# Mutating a minibinder against a Spirochaetales DRTGG domain-containing protein

The target was a DRTGG domain-containing protein from Spirochaetales, possibly just one domain of it.

Target sequence: MITIADIITSLPAHLVSAGSHAKDIQITNIIAGDLMSDILVSVDTGCLLVTGLASEQAVRTADIVCAEAVLLVNDKLPSAGMKKLAEESGMTLLATPLPMFDACVALGNILSYS

Starting binder sequence: SPEKRADRPRMRRIFKRIGELQPEKYASEELLERFEEIQRRAVEAGVEMPEEELREMVEELQSLLEEIERAQ

Computed backbone of the complex, before any changes:
């Protein structure tokens, strides 16, 4: 399992919005994708959602299924609305310059050594 | 509120279980359409869902899961 701090230092990534319990988050698995109907049925406990969907839908989906955090790929800039919703819902939001495939590989390596 | 969030783990588990049953392959068209409507409401309403609507959605999901399981 890995922490938000581990992701920030290793991917690389940066924190866009710290959720209510960001320091206590333990990530044990990832689900990657841009179709939220698929994400809804795929989330397990301890999940990081990895997506290129820089919109409020990603935050709404993550909140409904209790994903631990959302990581935006491709250096996408979350809209003001997405950031506001993440703050209001207590959802931790991260961003990385990596493309989807590279982000997933980096995360897989980090999870393997933790 | 704490009560709104108490239903999130149950919703995750029910969503996950329905997905495991592969409703697009094995459920009737009626059951699949009901599931897809619930998915749309979840994505569209999210964190702003009223407590009563959330509770109703959880019960709809549970009922749908039971119907899909009976069909298999």

All structures and binding effects here were predicted by computation, and none was measured.

## Round 1: Val43→Ile

Val43, on the binder's second helix, lay against target Met36, Leu40 and Gln57. Its mutation to isoleucine was favored by the calculation and entered the working design. Ile43 kept those contacts and also reached target Ser37, so the extra carbon probably filled this largely nonpolar patch more completely.

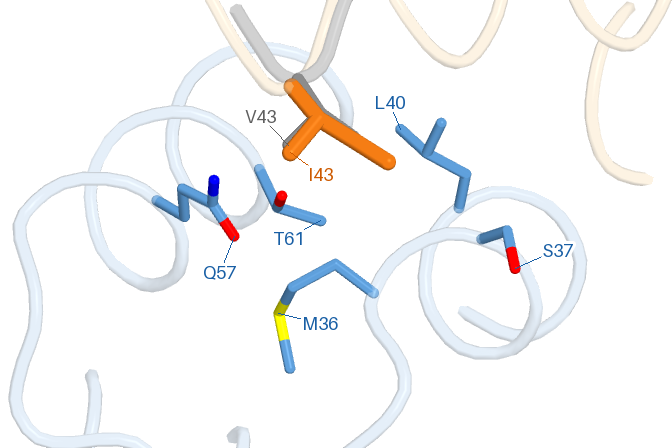
Val43→Ile beside target Met36, Ser37, Leu40 and Gln57, with the old side chain gray, the new one orange and target residues blue. These views use one predicted model apiece and draw its polar contacts as dashes; the description keeps to bonds found in a majority of the models.

## Round 2: Arg12→Glu, Gln39→Leu, Val47→Lys

Binder Arg12, on the first helix, hydrogen-bonded to target Thr45 and touched Val43, Asp44 and Val65. On the second helix, Gln39 engaged target Leu40 and the Ser37 backbone, while Val47 met target Asp63 and Leu85. Replacing all three was strongly disfavored. No reliable binding geometry emerged; lost hydrogen bonds and an acid near target Asp44 were plausible causes.

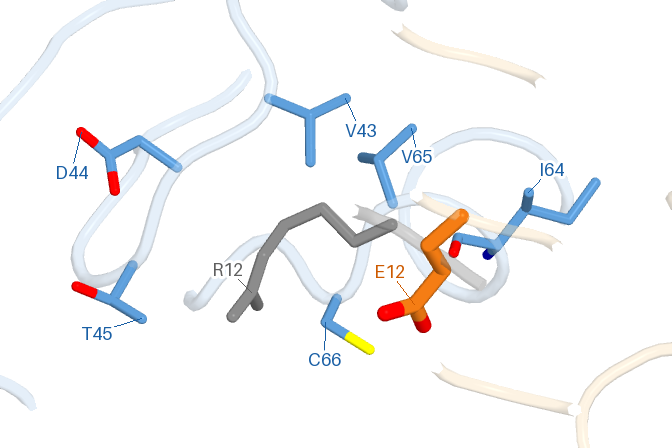
Arg12→Glu with target Val43, Asp44, Thr45 and Val65.

## Round 3: Pro9→Glu

Pro9, in the binder's first helix, rested on target Cys66. With glutamate there, the modelled interface deteriorated. Glu9 only grazed Cys66, and binder Glu44 and Glu48 lost their polar links to target Arg60. Those distant losses may have mattered more than the local change.

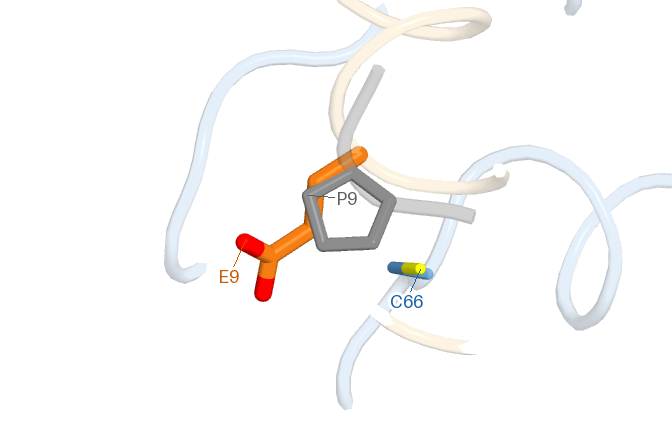
Pro9→Glu next to target Cys66.

## Round 4: Ala6→Arg, Glu29→Pro, Ala45→His

Binder Ala6 and Glu29 had no consistent contact with the target, and Ala45 just brushed target Arg60. Mutating them left the prediction essentially unchanged, and none was kept. The new side chains were equally uninvolved, which likely explained the indifference.

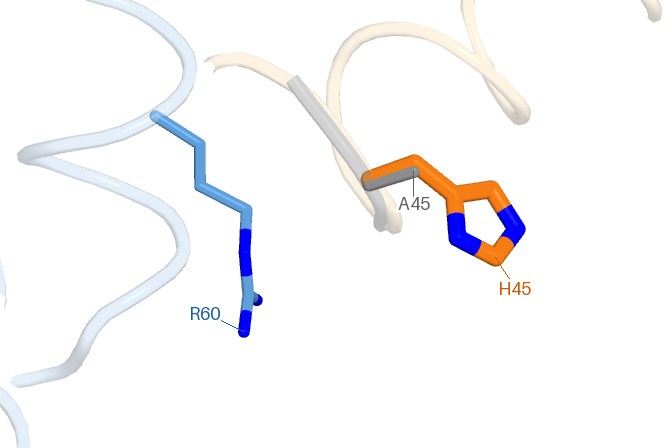
Ala45→His near target Arg60.

## Round 5: Ala45→His, Val47→Ser

On the binder's second helix, Ala45 skimmed target Arg60, and Val47 leaned on target Asp63 and Leu85. The modelled interface improved with this pair, and both were carried forward. His45 stayed peripheral, while Ser47 contacted target Arg60 and Asp63. A small polar residue may have suited those charged neighbors, although serine was never tested alone.

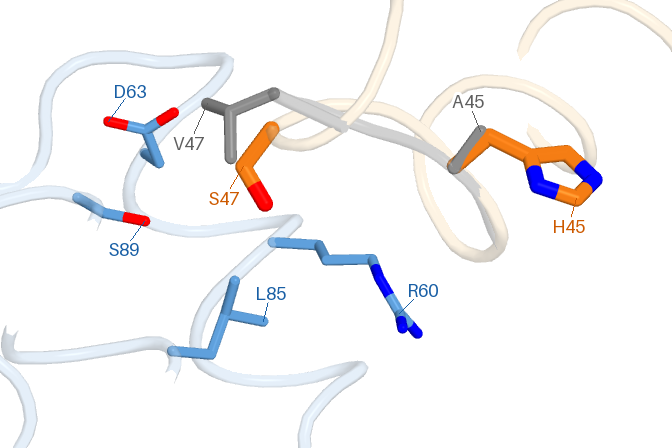
Val47→Ser and Ala45→His with target Arg60, Asp63 and Leu85.

## Round 6: Glu44→Asn

Binder Glu44 hydrogen-bonded to target Gln57 and, through its backbone, to target Arg60. The calculation had no real preference for asparagine, so glutamate stayed. Asn44 made the same bonds, suggesting that the charge was dispensable.

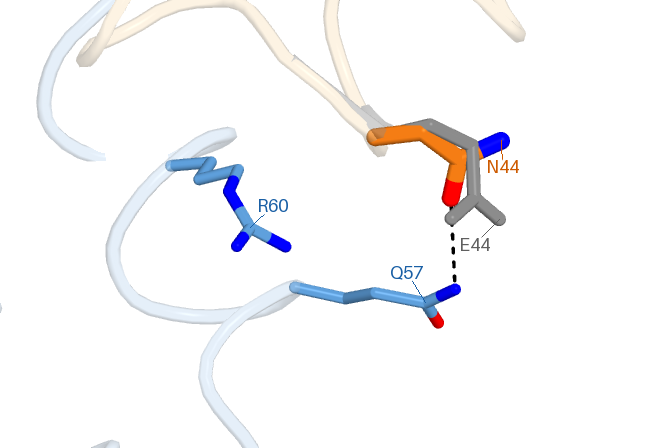
Glu44→Asn beside target Gln57 and Arg60.

## Round 7: Arg12→Leu, Phe15→Met

Binder Arg12 spanned target Val43, Asp44, Thr45 and Val65, and Phe15, a helical turn along, covered target Leu40 and Val41. The double mutation made the modelled interface deteriorate sharply. Leu12 retained only Val65, Met15 only Leu40, and binder Arg8 lost its salt bridge to target Asp63. Hydrophobicity alone apparently could not replace arginine's polar reach and the ring's breadth together.

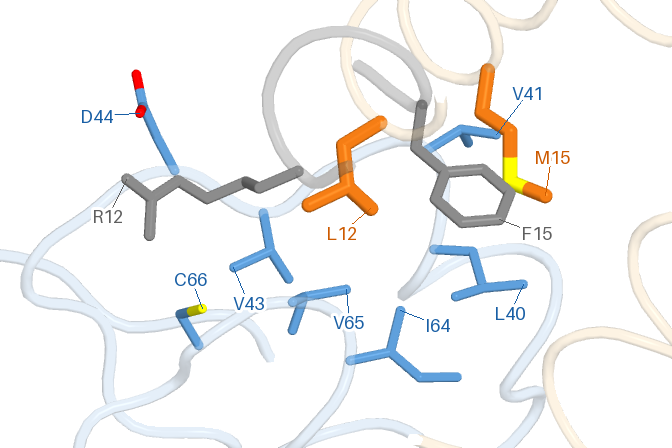
Arg12→Leu and Phe15→Met with target Leu40, Val41, Asp44 and Val65.

## Round 8: Ile43→Ala, Ser47→Thr

Binder Ile43 sat among target Met36, Ser37, Leu40 and Gln57, while Ser47 adjoined target Arg60 and Asp63. This combination was heavily disfavored by the calculation. The binder could not be placed with confidence, perhaps owing to lost nonpolar bulk, though threonine's share remained unknown.

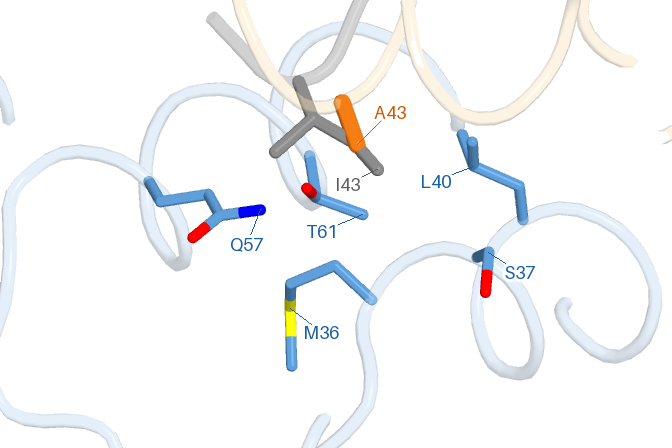
Ile43→Ala among target Met36, Ser37, Leu40 and Gln57.

## Round 9: Pro9→Glu, Glu59→Asp

Binder Pro9 still touched target Cys66, whereas Glu59, on the third helix, had no stable target partner. The calculation favored the pair, and both joined the working design. This time Glu9 held on to Cys66, and binder Lys16 gained contact with target Ser42; Asp59 stayed off the interface. The contacts did not clearly explain the reversal from round 3, since both the background and the accompanying mutation differed.

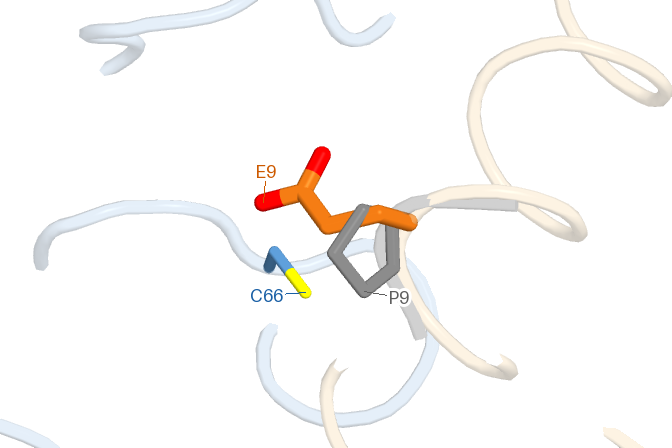
Pro9→Glu alongside target Cys66.

## Round 10: Gln39→Lys, Glu44→Asn

Binder Gln39 touched target Leu40 and hydrogen-bonded to the Ser37 backbone, while the backbone of binder Glu44 bonded to target Arg60. The modelled interface was about as good after the mutations, and neither was adopted. Lys39 lay against Ser37 and Leu40 without the hydrogen bond, and Asn44 added one to target Gln57, possibly an even trade.

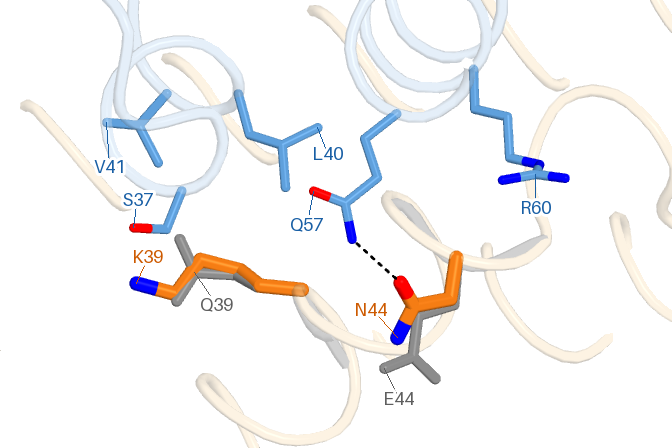
Gln39→Lys and Glu44→Asn with target Ser37, Leu40, Gln57 and Arg60.

## Round 11: Arg12→Gly, Phe15→Asp, Glu48→Leu

Binder Arg12 engaged target Val43, Thr45 and Val65, and Phe15 covered target Leu40 and Val41. Binder Glu48 formed a salt bridge with target Arg60 and touched Leu85. The triple mutant was strongly disfavored and gave no trustworthy complex. Each change was suspect: glycine tends to destabilize helices, aspartate suits nonpolar surfaces poorly, and leucine cannot form a salt bridge.

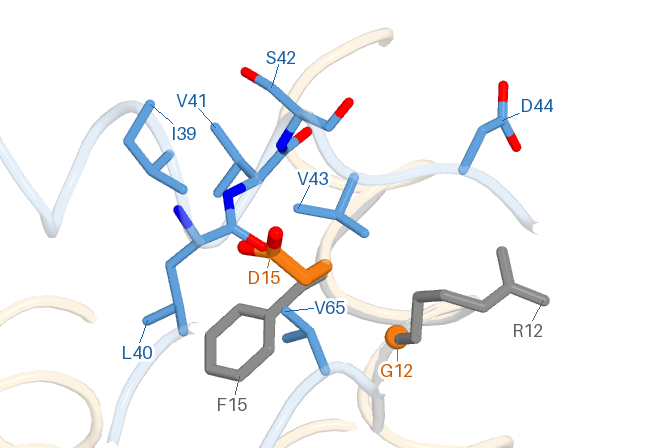
Phe15→Asp and Arg12→Gly, overlaid on the earlier design's pose, near target Leu40, Val41, Val43 and Val65.

## Round 12: Ile43→Leu, Gly46→Ala, Ser47→Lys

Binder Ile43 occupied the patch around target Met36, Gly46 lightly touched target Arg60 and Ile64, and Ser47 hydrogen-bonded to target Asp63. With all three mutated, the modelled interface deteriorated badly. Leu43 traded target Gln57 for Thr61, Ala46 pressed on Ile64, and Lys47 reached target Leu85, Glu88 and Ser89 instead of Asp63. Binder Arg8 and Ala42 also lost contacts, hinting that added bulk had nudged the binder out of place.

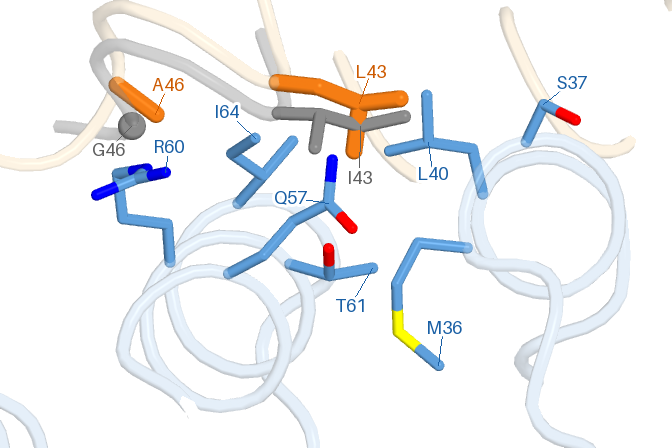
Ile43→Leu and Gly46→Ala with target Met36, Gln57, Thr61 and Ile64.

## Round 13: Phe35→Leu, Gln39→Lys

On the binder's second helix, Phe35 touched target Val41, and Gln39 met target Ser37 and Leu40. The pair was neither favored nor disfavored, and was set aside. Leu35 lost regular contact, while Lys39 preserved the hydrogen bond to the Ser37 backbone. The Phe35 contact therefore seemed of minor importance.

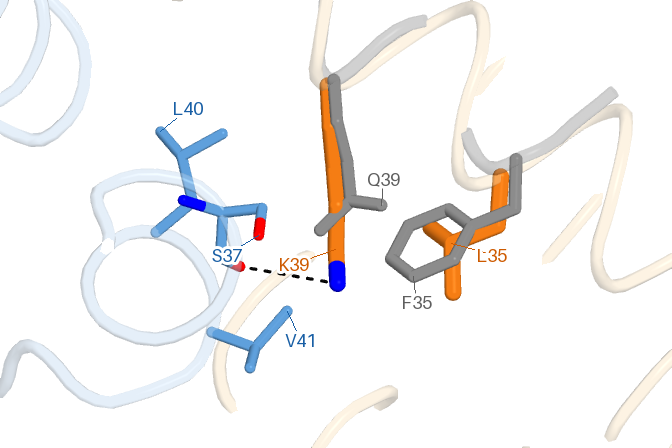
Gln39→Lys and Phe35→Leu beside target Ser37, Leu40 and Val41.

## Round 14: Arg8→Glu

Arg8, on the binder's first helix, lay on target Ile64 and held target Asp63 by both a salt bridge and a hydrogen bond to its backbone. Reversing the charge was strongly disfavored by the calculation. Glu8 made no lasting contact, and the binder adopted a different pose, plausibly because Asp63 now repelled it.

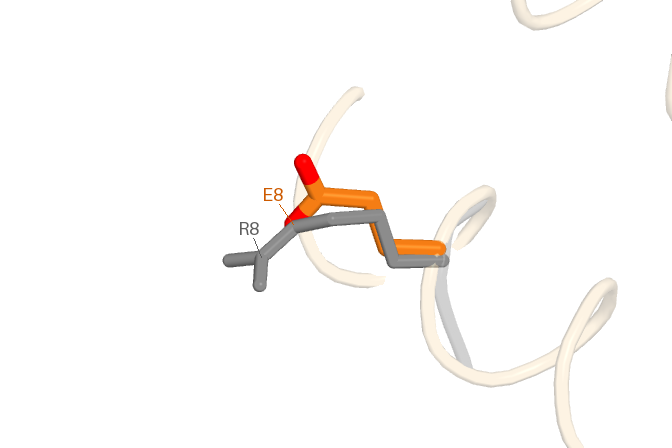
Arg8→Glu, with the old binder overlaid on the new pose and no target residue near enough to draw.

## Round 15: Asp7→Tyr, Glu44→Asn, Glu51→Ala

Binder Asp7 and Glu51 had no persistent target partners, and the Glu44 backbone bonded to target Arg60. The modelled interface improved, and all three mutations passed into the working design. Asn44 added a hydrogen bond to target Gln57, and binder Ser47 gained target Arg60 and Leu85, although binder Arg8 lost its bond to the Asp63 backbone. Tyr7 and Ala51 remained off the interface, and Asn44 had been neutral earlier, so the source of the gain was unclear.

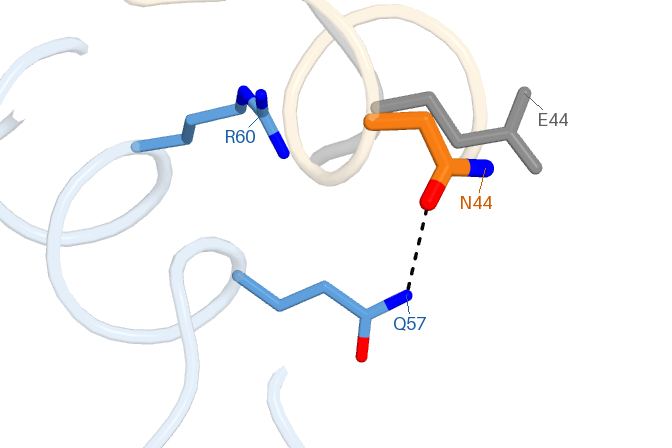
Glu44→Asn with target Gln57 and Arg60.

## Round 16: Lys16→Phe, Ala42→Gln

Binder Lys16 touched target Ser42 and formed a salt bridge with Asp44, while binder Ala42 nestled against target Leu40 and Ile64. The calculation heavily disfavored these replacements, and no convincing arrangement was found. Losing the charge pair, crowding a tight nonpolar spot, or both could have been responsible.

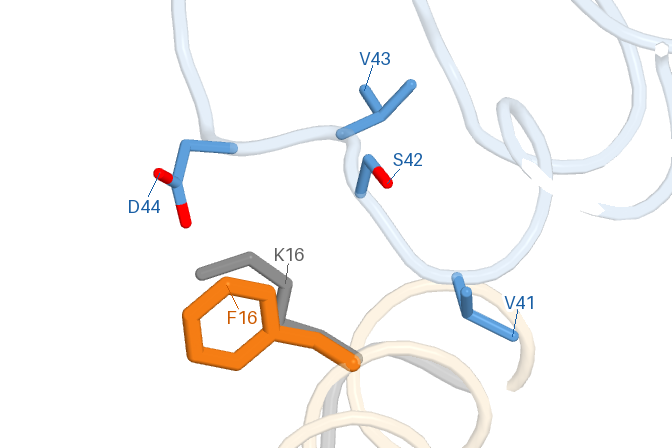
Lys16→Phe, superimposed on the earlier design's pose, near target Ser42 and Asp44.

## Round 17: Phe15→Ala

The ring of binder Phe15 lay across target Leu40 and Val41. Trimming it to alanine was strongly disfavored. This mutation alone left the binder without a dependable placement, implying that the ring served as a hydrophobic anchor.

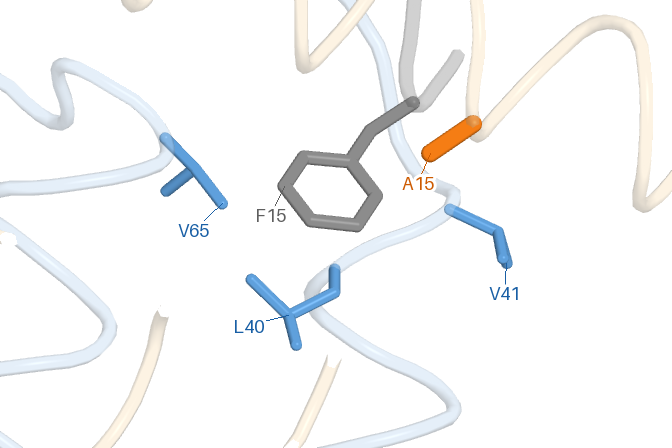
Phe15→Ala facing target Leu40, Val41 and Val65.

## Round 18: Ile43→Ala

Binder Ile43 still contacted target Met36, Ser37, Leu40 and Gln57. When it alone became alanine, the modelled interface deteriorated. Ala43 reached only Gln57, and binder Ser47 lost target Arg60 and Leu85. Together with round 1, this suggested that the patch rewarded being filled.

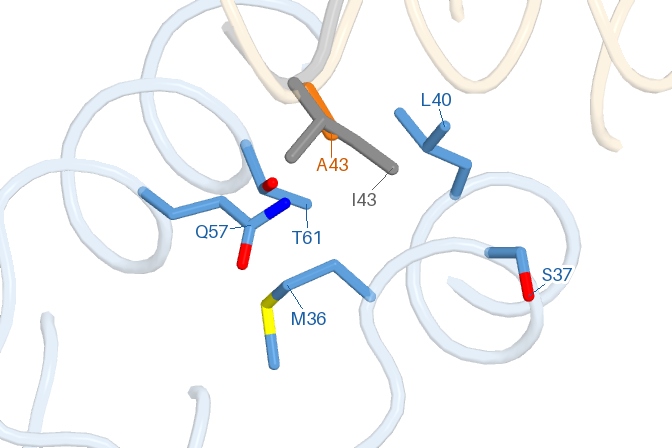
Ile43→Ala beside target Met36, Ser37, Leu40 and Gln57.

## Round 19: Gln39→Trp, Ile43→Trp

Binder Gln39 and Ile43, a turn apart, both touched target Ser37 and Leu40. Tryptophan at both positions was strongly disfavored by the calculation. No credible complex resulted, probably because the large rings exceeded the available space, though neither was tried separately.

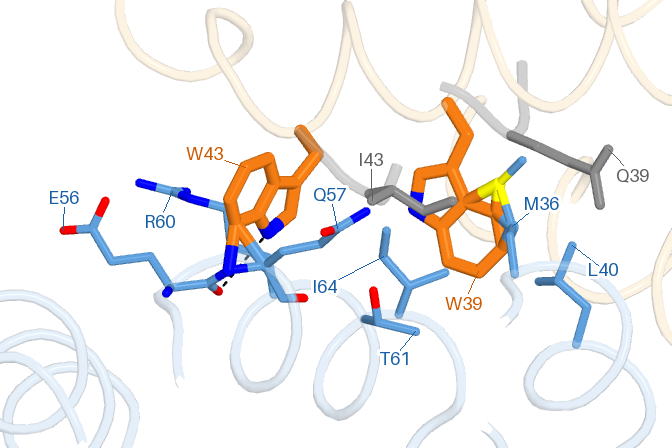
Ile43→Trp and Gln39→Trp with target Met36, Leu40, Gln57 and Arg60.

## The final design and what the target wants

The working design from round 15 was the best overall, and the calculation greatly favored it over the start. It carried Asp7→Tyr, Pro9→Glu, Val43→Ile, Glu44→Asn, Ala45→His, Val47→Ser, Glu51→Ala and Glu59→Asp.

Final binder sequence: SPEKRAYRERMRRIFKRIGELQPEKYASEELLERFEEIQRRAINHGSEMPAEELREMVDELQSLLEEIERAQ

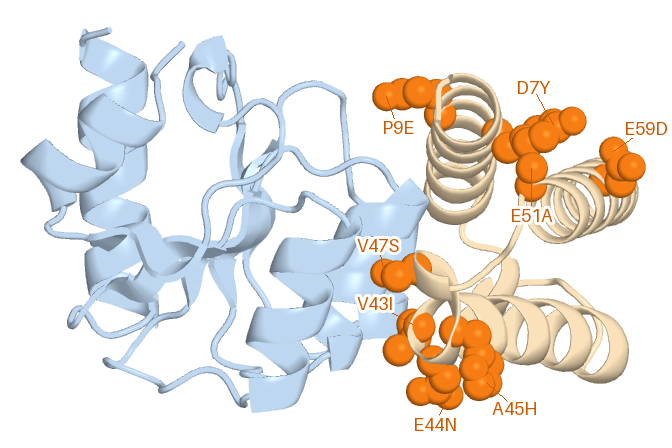
The final complex, with the target pale blue, the binder pale orange and side chains that differ from the start as orange spheres.

The predictions favored a closely fitted nonpolar core over target Met36, Leu40, Val41 and Ile64. On the binder, that meant an aromatic ring at position 15 and isoleucine rather than valine or alanine at 43, supported by Met11 and the small Ala42.

Around that core, the favored binders kept positive side chains by the target's acids: Arg8 near target Asp63, and Arg12 and Lys16 along the target loop containing Asp44 and Thr45. They also set a small polar Ser47 against target Asp63, Glu48 against target Arg60, and glutamine or lysine at position 39 against target Ser37. Binder positions 35 and 44 appeared tolerant.

The clearest things to avoid, according to the predictions, were an acid at binder position 8 and truncation at 15 or 43. Replacing Arg12, or adding substantial bulk at 39, 42, 43, 46 or 47, also looked risky, although that evidence came only from combined mutations.